Nanobody mutations against a bacterial pleckstrin homology domain

A strand methionine, its flexible, nonpolar side chain next to a glutamate in the sequence, is the landmark of this site on a bacterial pleckstrin homology domain-containing protein. Nearby lie a nonpolar stretch of helix and an acidic loop.

Target sequence: MANLFNGLLGNYSEVSPAELKSQYGMYLMPDEKIEMGFKLIRDSFIITDERIILIDHQGVTGKKTRVASISLESIYEVTMETAGTGFDDSEITIHYIQSPYFKSNNVQVSSYKFEFGKKFNVQPIYVALLTLAHQNHKRLNA

Starting nanobody: DVQLQASGGGSVQAGGSLRLSCVASQNFSDFLAVGWYRQVPGSQRERVALILLALYTYAGSVEGRFTISRDNAKNSIYLQMNNLKPEDSAVYYCRAAWGRSYWGQGTQVTVSS

Structure prediction before any mutation:
Amino acid sequence: MANLFNGLLGNYSEVSPAELKSQYGMYLMPDEKIEMGFKLIRDSFIITDERIILIDHQGVTGKKTRVASISLESIYEVTMETAGTGFDDSEITIHYIQSPYFKSNNVQVSSYKFEFGKKFNVQPIYVALLTLAHQNHKRLNA
Amino acid sequence: DVQLQASGGGSVQAGGSLRLSCVASQNFSDFLAVGWYRQVPGSQRERVALILLALYTYAGSVEGRFTISRDNAKNSIYLQMNNLKPEDSAVYYCRAAWGRSYWGQGTQVTVSS
């Protein structure tokens, strides 16, 4: 009796890389490898060896699809927020450097908020992205 | 020029245990993803267990039976395989990746009925 999650803490939304590649492979760069990903009702959060791919179905019917890309190396800060009544209705905001030269004195930054739904435990993803942001700071200031 | 050396494979009866080890030529903490994959002839390599930064994930068929761990002081990752089944028979490869993948040579695991 397999739980619906492949090793992630109680998260029922994780989907195999093979299934994600079947569905979203047209959005990958050559030789890009999907490492892990999550499908929600209308949205997907995919971690590859290069970036986060955020797929969002927009509009009343969901016919418009937005595909966003955030380079792993551009991520410098992560925030996590619950709805104030519990952690099962949580969101993650990724803060990233948008300008092309990360060591510039004139960087531009942006953010992307992703809602994971009521029962998704975002804490492990928050810690993973925080670890990445910390490693990026060390690399950029080395 | 990262080199990975996997070991610990062998033959075991169903229900038995094995522990795989993988030693790297540099710190595993330098990689985005580290983990174990397996391959039977005629199939693609499949993910068995992965540490992606702080995230742990397992293939559904091994969850509860296999445990990945990392020892940064020994520059090693491990796969503890308990309650082995014949369908776990495969060549097991360790992997370390950041942008590109580095693979060990593989170690054969054979589980007999």

Numbering is sequential along each chain, rather than by an antibody scheme. All structures here are computed, and the outcomes are judged from those modelled interfaces rather than measured.

At the start, the nanobody's CDR2 lays Leu52, Leu53, Ala54 and Leu55 across a target surface running from that methionine, Met36, to the helix bearing Ala128 and Leu132. From CDR1, Leu32 meets target Asp49 and Leu72. In CDR3, Arg95 pairs with target Glu35 and Trp98 touches target Leu132, while framework Arg47 pairs with target Glu14. Each mutant is built on the incumbent, the best design so far, and compared with it.

1. Histidine in place of Leu50, in CDR2, is predicted to bind worse. The leucine only grazes target Glu35, whereas the histidine hydrogen-bonds to it, and the backbone of binder Ser29 gains a bond to target Gln135. However, binder Arg47 loses target Glu14 and Pro17, and binder Ala54 comes off target Ala128. The new bonds apparently do not repay the disturbance.

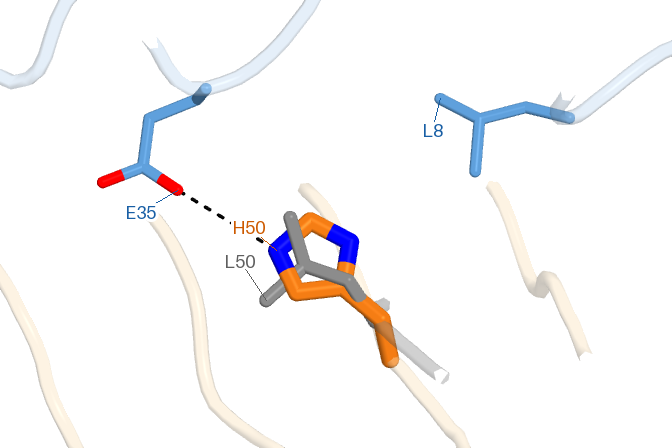
Histidine in place of Leu50, with the old side chain gray, the new one orange, and target Leu8 and Glu35 blue. Dashes in these pictures mark polar contacts in a single prediction; a bond that most other predictions lack is treated as absent in the text.

2. With isoleucine in place of Leu55, also in CDR2, predicted affinity is far lower. The leucine nestles among target Met36, Pro124, Ile125 and Ala128, but the mutant cannot be placed reliably on the target. Isoleucine has the same atoms and branches closer to the backbone, so shape may matter here as well as hydrophobicity.

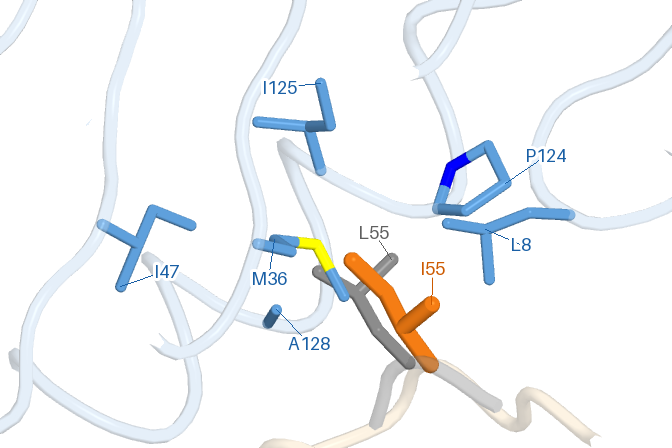
Isoleucine in place of Leu55, with target Met36, Pro124, Ile125 and Ala128.

3. Isoleucine in place of Leu50 underperforms badly in silico. No convincing complex emerges, which the leucine's faint contact with target Glu35 does not explain. Since histidine also fares poorly, this leucine may help hold the nanobody's own binding surface in shape.

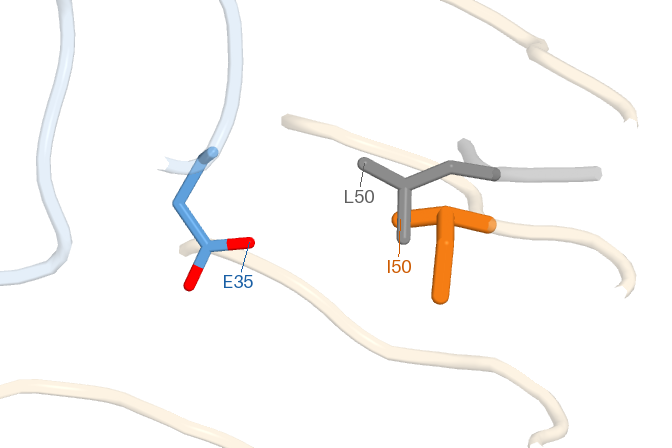
Isoleucine in place of Leu50, with target Glu35.

4. Valine in place of Leu32, in CDR1, is predicted to improve binding. The shorter side chain still rests on target Asp49 and Leu72, but the nanobody shifts. Binder Arg95 gains a salt bridge to target Asp49, and binder Thr57 reaches target Leu8. Meanwhile, binder Arg47 and Thr57 release target Glu14, and Arg47 leaves target Pro17. Trimming the side chain plausibly lets the nanobody settle toward the acidic loop. This mutant becomes the incumbent.

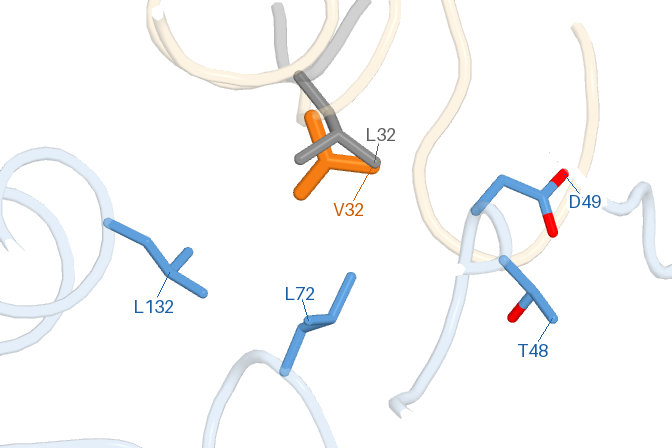
Valine in place of Leu32, with target Thr48, Asp49, Leu72 and Leu132.

5. The modelled interface deteriorates with phenylalanine in place of Trp98, in CDR3. In the incumbent, the indole spans target Leu72, Glu73, Leu132 and Arg139. Phenylalanine keeps Leu72 and Glu73 but misses the others, suggesting that the smaller ring cannot bridge these separate stretches of the target.

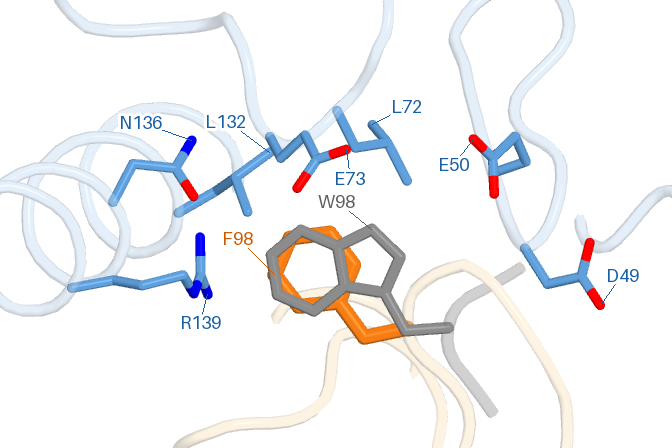
Phenylalanine in place of Trp98, with target Leu72, Glu73, Leu132 and Arg139.

6. Histidine in place of Leu52, in CDR2, is predicted to impair binding severely. The leucine lies against target Glu35, Met36 and Ile47. Histidine gives up Met36 and adds a hydrogen bond to the backbone of target Thr48. Binder Leu53 trades target Ala128 for Leu72, while binder Thr57 and Trp98 lose target Leu8 and Leu132, respectively. A polar ring seems ill suited to this largely nonpolar patch, even with a bonding partner.

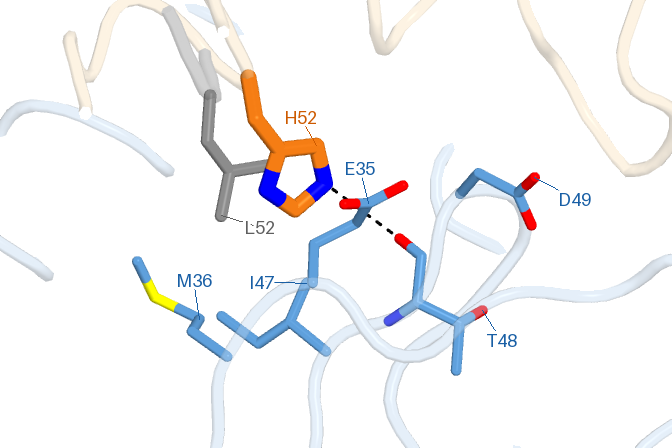
Histidine in place of Leu52, with target Glu35, Met36, Ile47 and Thr48.

7. Isoleucine in place of Leu53, in CDR2, outperforms the incumbent in silico. It preserves the leucine's contacts with target Ala128 and Leu132 and adds Thr131, so the rearranged branch appears to cover the helix face more fully. The same swap that is so costly at positions 50 and 55 suits this one, and Ile53 joins Val32 in the incumbent.

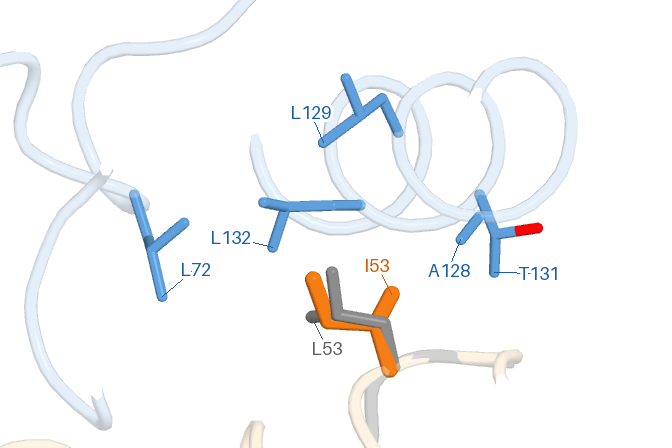
Isoleucine in place of Leu53, with target Ala128, Thr131 and Leu132.

8. Asparagine in place of Gly99, in CDR3, is predicted to bind much worse. The glycine's main-chain hydrogen bond to the backbone of target Asp49 survives, and the new side chain even touches target Glu50. The contacts therefore do not account for the drop. The loop may need a conformation or a close approach that comes easily only to glycine.

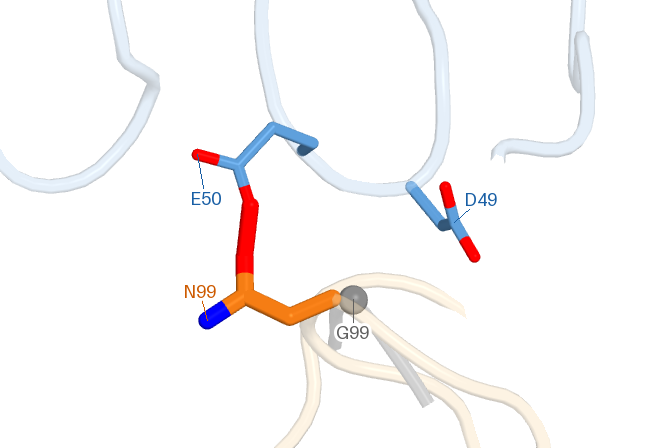
Asparagine in place of Gly99, with target Asp49 and Glu50.

9. Predicted affinity is essentially unchanged with histidine in place of Arg100, in CDR3. Either side chain merely brushes target Asp49, so the arginine's charge seems to contribute little despite the acid nearby. The incumbent keeps Arg100.

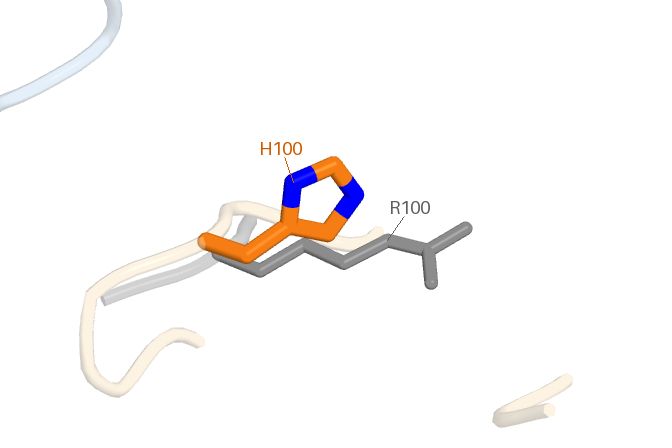
Histidine in place of Arg100, with no target residue near enough to be drawn.

10. Isoleucine in place of Gly99 sends predicted affinity sharply lower. Where glycine bonds to the backbone of target Asp49, this mutant finds no dependable binding arrangement at all. With both a polar and a nonpolar replacement faring badly, limited room or backbone strain looks a likelier cause than polarity.

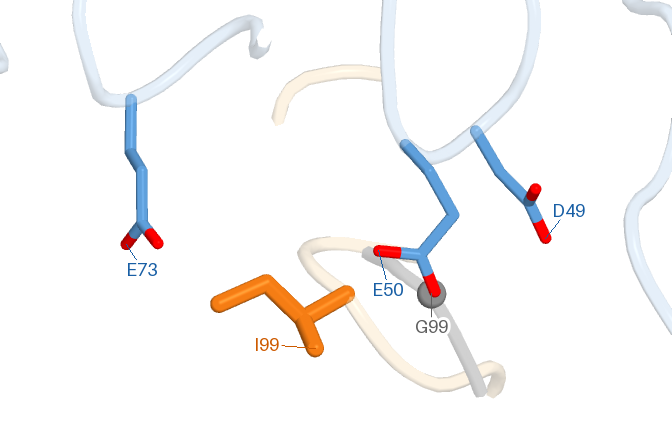
Isoleucine in place of Gly99, with target Asp49, Glu50 and Glu73.

11. Glutamate in place of Arg95, in CDR3, is predicted to impair binding. The arginine lies along target Lys33 and forms salt bridges with target Glu35 and Asp49. Glutamate pairs with Lys33 instead, but brings a negative charge close to Glu35. Binder Tyr37 switches from packing against Lys33 to hydrogen-bonding with it, and binder Gly99 adds a bond to Asp49, while binder Trp98 loses target Leu132. The lysine seems a poor substitute for the acidic partners.

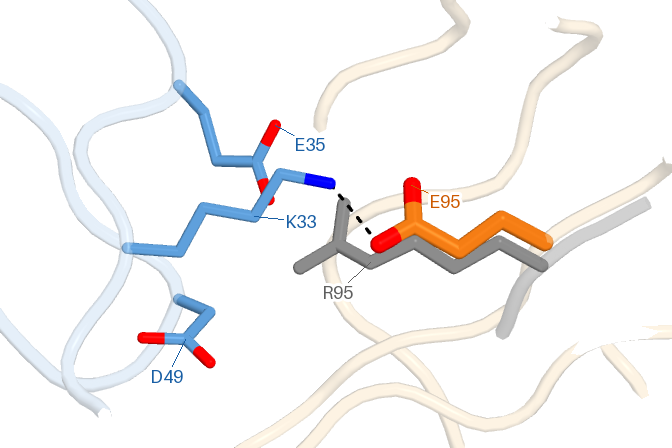
Glutamate in place of Arg95, with target Lys33, Glu35 and Asp49.

12. Aspartate in place of Arg95 underperforms in silico. It too pairs with target Lys33, with the same adjustments at binder Tyr37 and Gly99, and binder Trp98 now loses both target Leu72 and Leu132. The shorter acid avoids the close approach to target Glu35, so that repulsion cannot be the whole story. Forfeiting the arginine's salt bridges is the more likely shared cause.

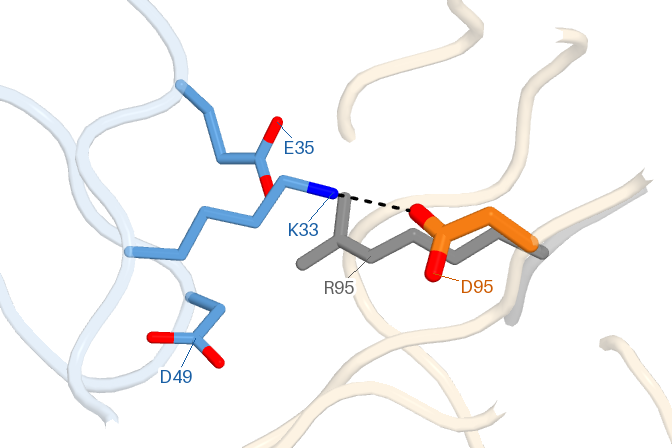
Aspartate in place of Arg95, with target Lys33, Glu35 and Asp49.

13. With valine in place of Ile53, the modelled interface deteriorates. Valine holds target Thr131 and Leu132 but no longer reaches Ala128, and binder Trp98 slips off target Arg139. Branching near the backbone is apparently not enough. Of leucine, valine and isoleucine, only isoleucine spans the helix from Ala128 through Thr131 to Leu132.

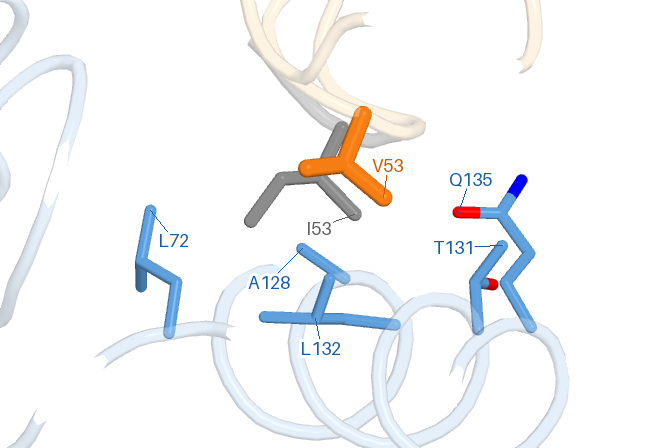
Valine in place of Ile53, with target Ala128, Thr131 and Leu132.

14. Histidine in place of Arg95 is predicted to bind far worse. It touches and hydrogen-bonds to target Glu35, but the salt bridges at this position vanish, and binder Val32 leaves target Asp49. New links form from the backbone of binder Asp30 to target Arg139, from binder Tyr37 to Glu35, and from binder Arg47 to target Glu14, without making up the loss. Short and mostly uncharged, histidine forms no ion pair here, which may be why it costs more than either acid.

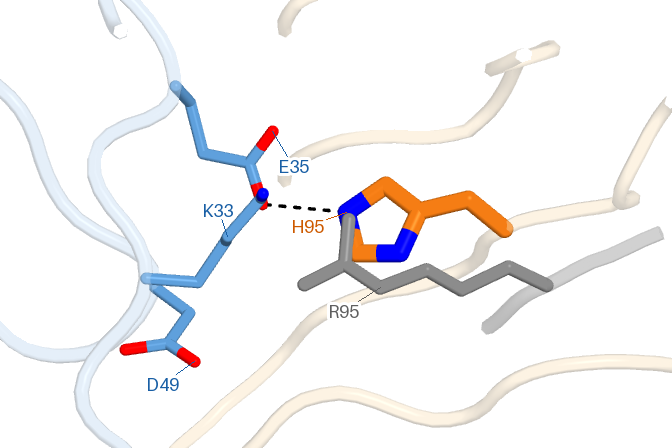
Histidine in place of Arg95, with target Lys33, Glu35 and Asp49.

15. Tyrosine in place of Leu55 lowers predicted affinity. In the incumbent, the leucine touches target Leu8, Met36, Pro124 and Ala128. Tyrosine retains only Met36 and Pro124, so the larger side chain actually engages less of the target. Together with the isoleucine mutant, this suggests a hollow that fits leucine's particular shape.

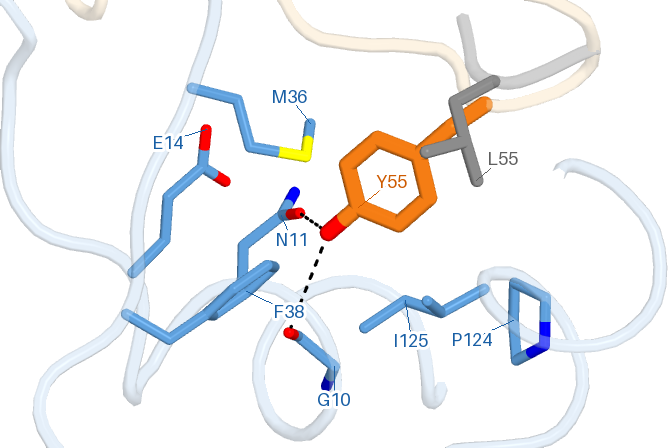
Tyrosine in place of Leu55, with target Met36, Phe38, Pro124 and Ile125.

16. Leucine in place of Ser101, in CDR3, falls far behind the incumbent in silico. The serine has only a glancing contact with target Asp49, yet the mutant yields no trustworthy model of the complex. The contacts offer no explanation, though a bulky nonpolar group might distort the loop.

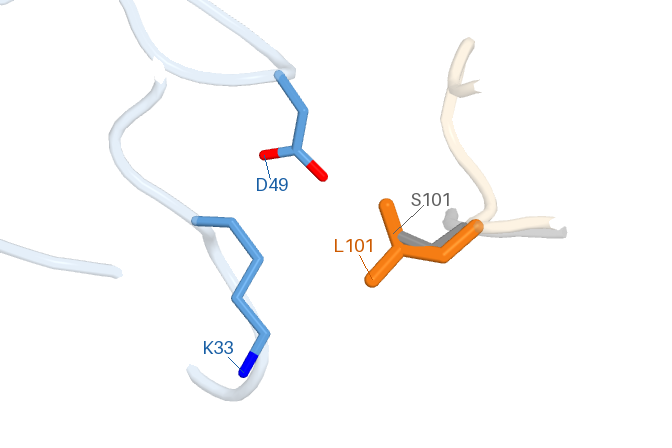
Leucine in place of Ser101, with target Lys33 and Asp49.

17. The modelled interface improves with threonine in place of Ala54, in CDR2. The alanine rests on target Ala128, whereas the threonine leans on target Thr131, a helical turn farther along. Its larger, partly polar side chain may fit that surface more snugly, though an exchange of contacts does not by itself explain the gain. Thr54 is carried forward with Val32 and Ile53.

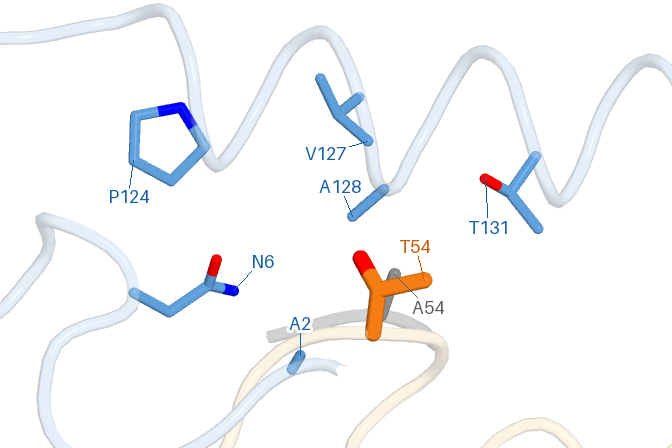
Threonine in place of Ala54, with target Val127, Ala128 and Thr131.

18. Aspartate in place of Gly99 is predicted to bind worse. The backbone bond to target Asp49 disappears, and the aspartate finds no lasting partner. Binder Val32 loses target Asp49 and Leu72, and binder Ala33 loses target Glu35, while binder Arg47 and Thr57 return to target Pro17 and Glu14, respectively. The acidic loop may repel the new charge, but the neutral replacements are costlier still, so the common problem is probably having any side chain here.

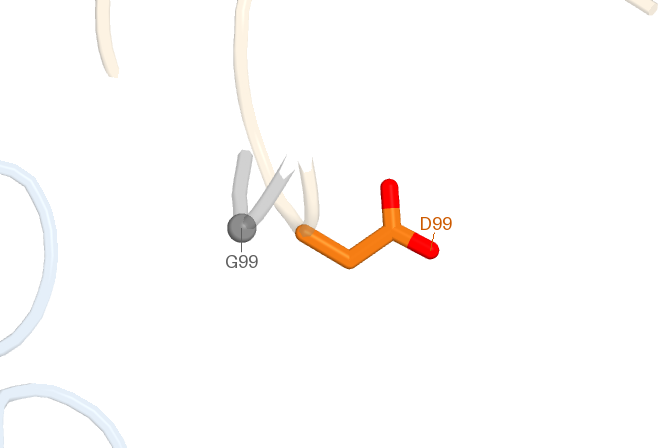
Aspartate in place of Gly99, with the old binder laid onto the new pose and no target residue near enough to be drawn.

The best design overall carries valine in place of Leu32, isoleucine in place of Leu53 and threonine in place of Ala54. It is predicted to bind far better than the starting nanobody, and its interface is modelled with confidence.

Final nanobody: DVQLQASGGGSVQAGGSLRLSCVASQNFSDFVAVGWYRQVPGSQRERVALILITLYTYAGSVEGRFTISRDNAKNSIYLQMNNLKPEDSAVYYCRAAWGRSYWGQGTQVTVSS

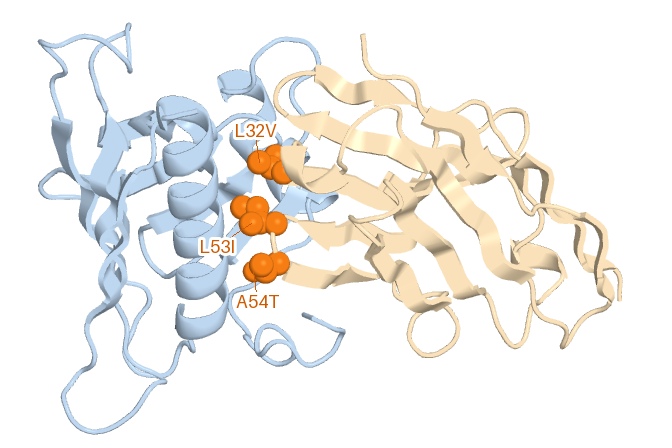
The final complex, with the target pale blue, the binder pale orange, and the side chains that differ from the start as orange spheres.

Against this target, the predictions favor a closely fitted, mostly nonpolar CDR2. They keep Leu52 on target Met36 and Ile47, and Leu55 among target Met36, Pro124 and Ala128. Along the helix, they prefer Ile53 across target Ala128, Thr131 and Leu132, with Thr54 beside Thr131. In CDR1, the compact Val32 suits target Asp49 and Leu72. From CDR3, they favor the long, positive Arg95 between target Glu35 and Asp49, the broad ring of Trp98 across target Leu72, Glu73 and Leu132, and glycine at 99 for the backbone bond to Asp49.

The predictions argue against a polar ring at binder position 52, an acid or histidine at 95, a smaller side chain at 53 or 98, a reshaped one at 55, and any of the side chains tried at 99. Binder Leu50 and Ser101 also seem best left alone despite their slight contact with the target, whereas position 100 tolerates histidine. Throughout, the models favor preserving the packing and the Arg95 salt bridges over adding a hydrogen bond at their expense.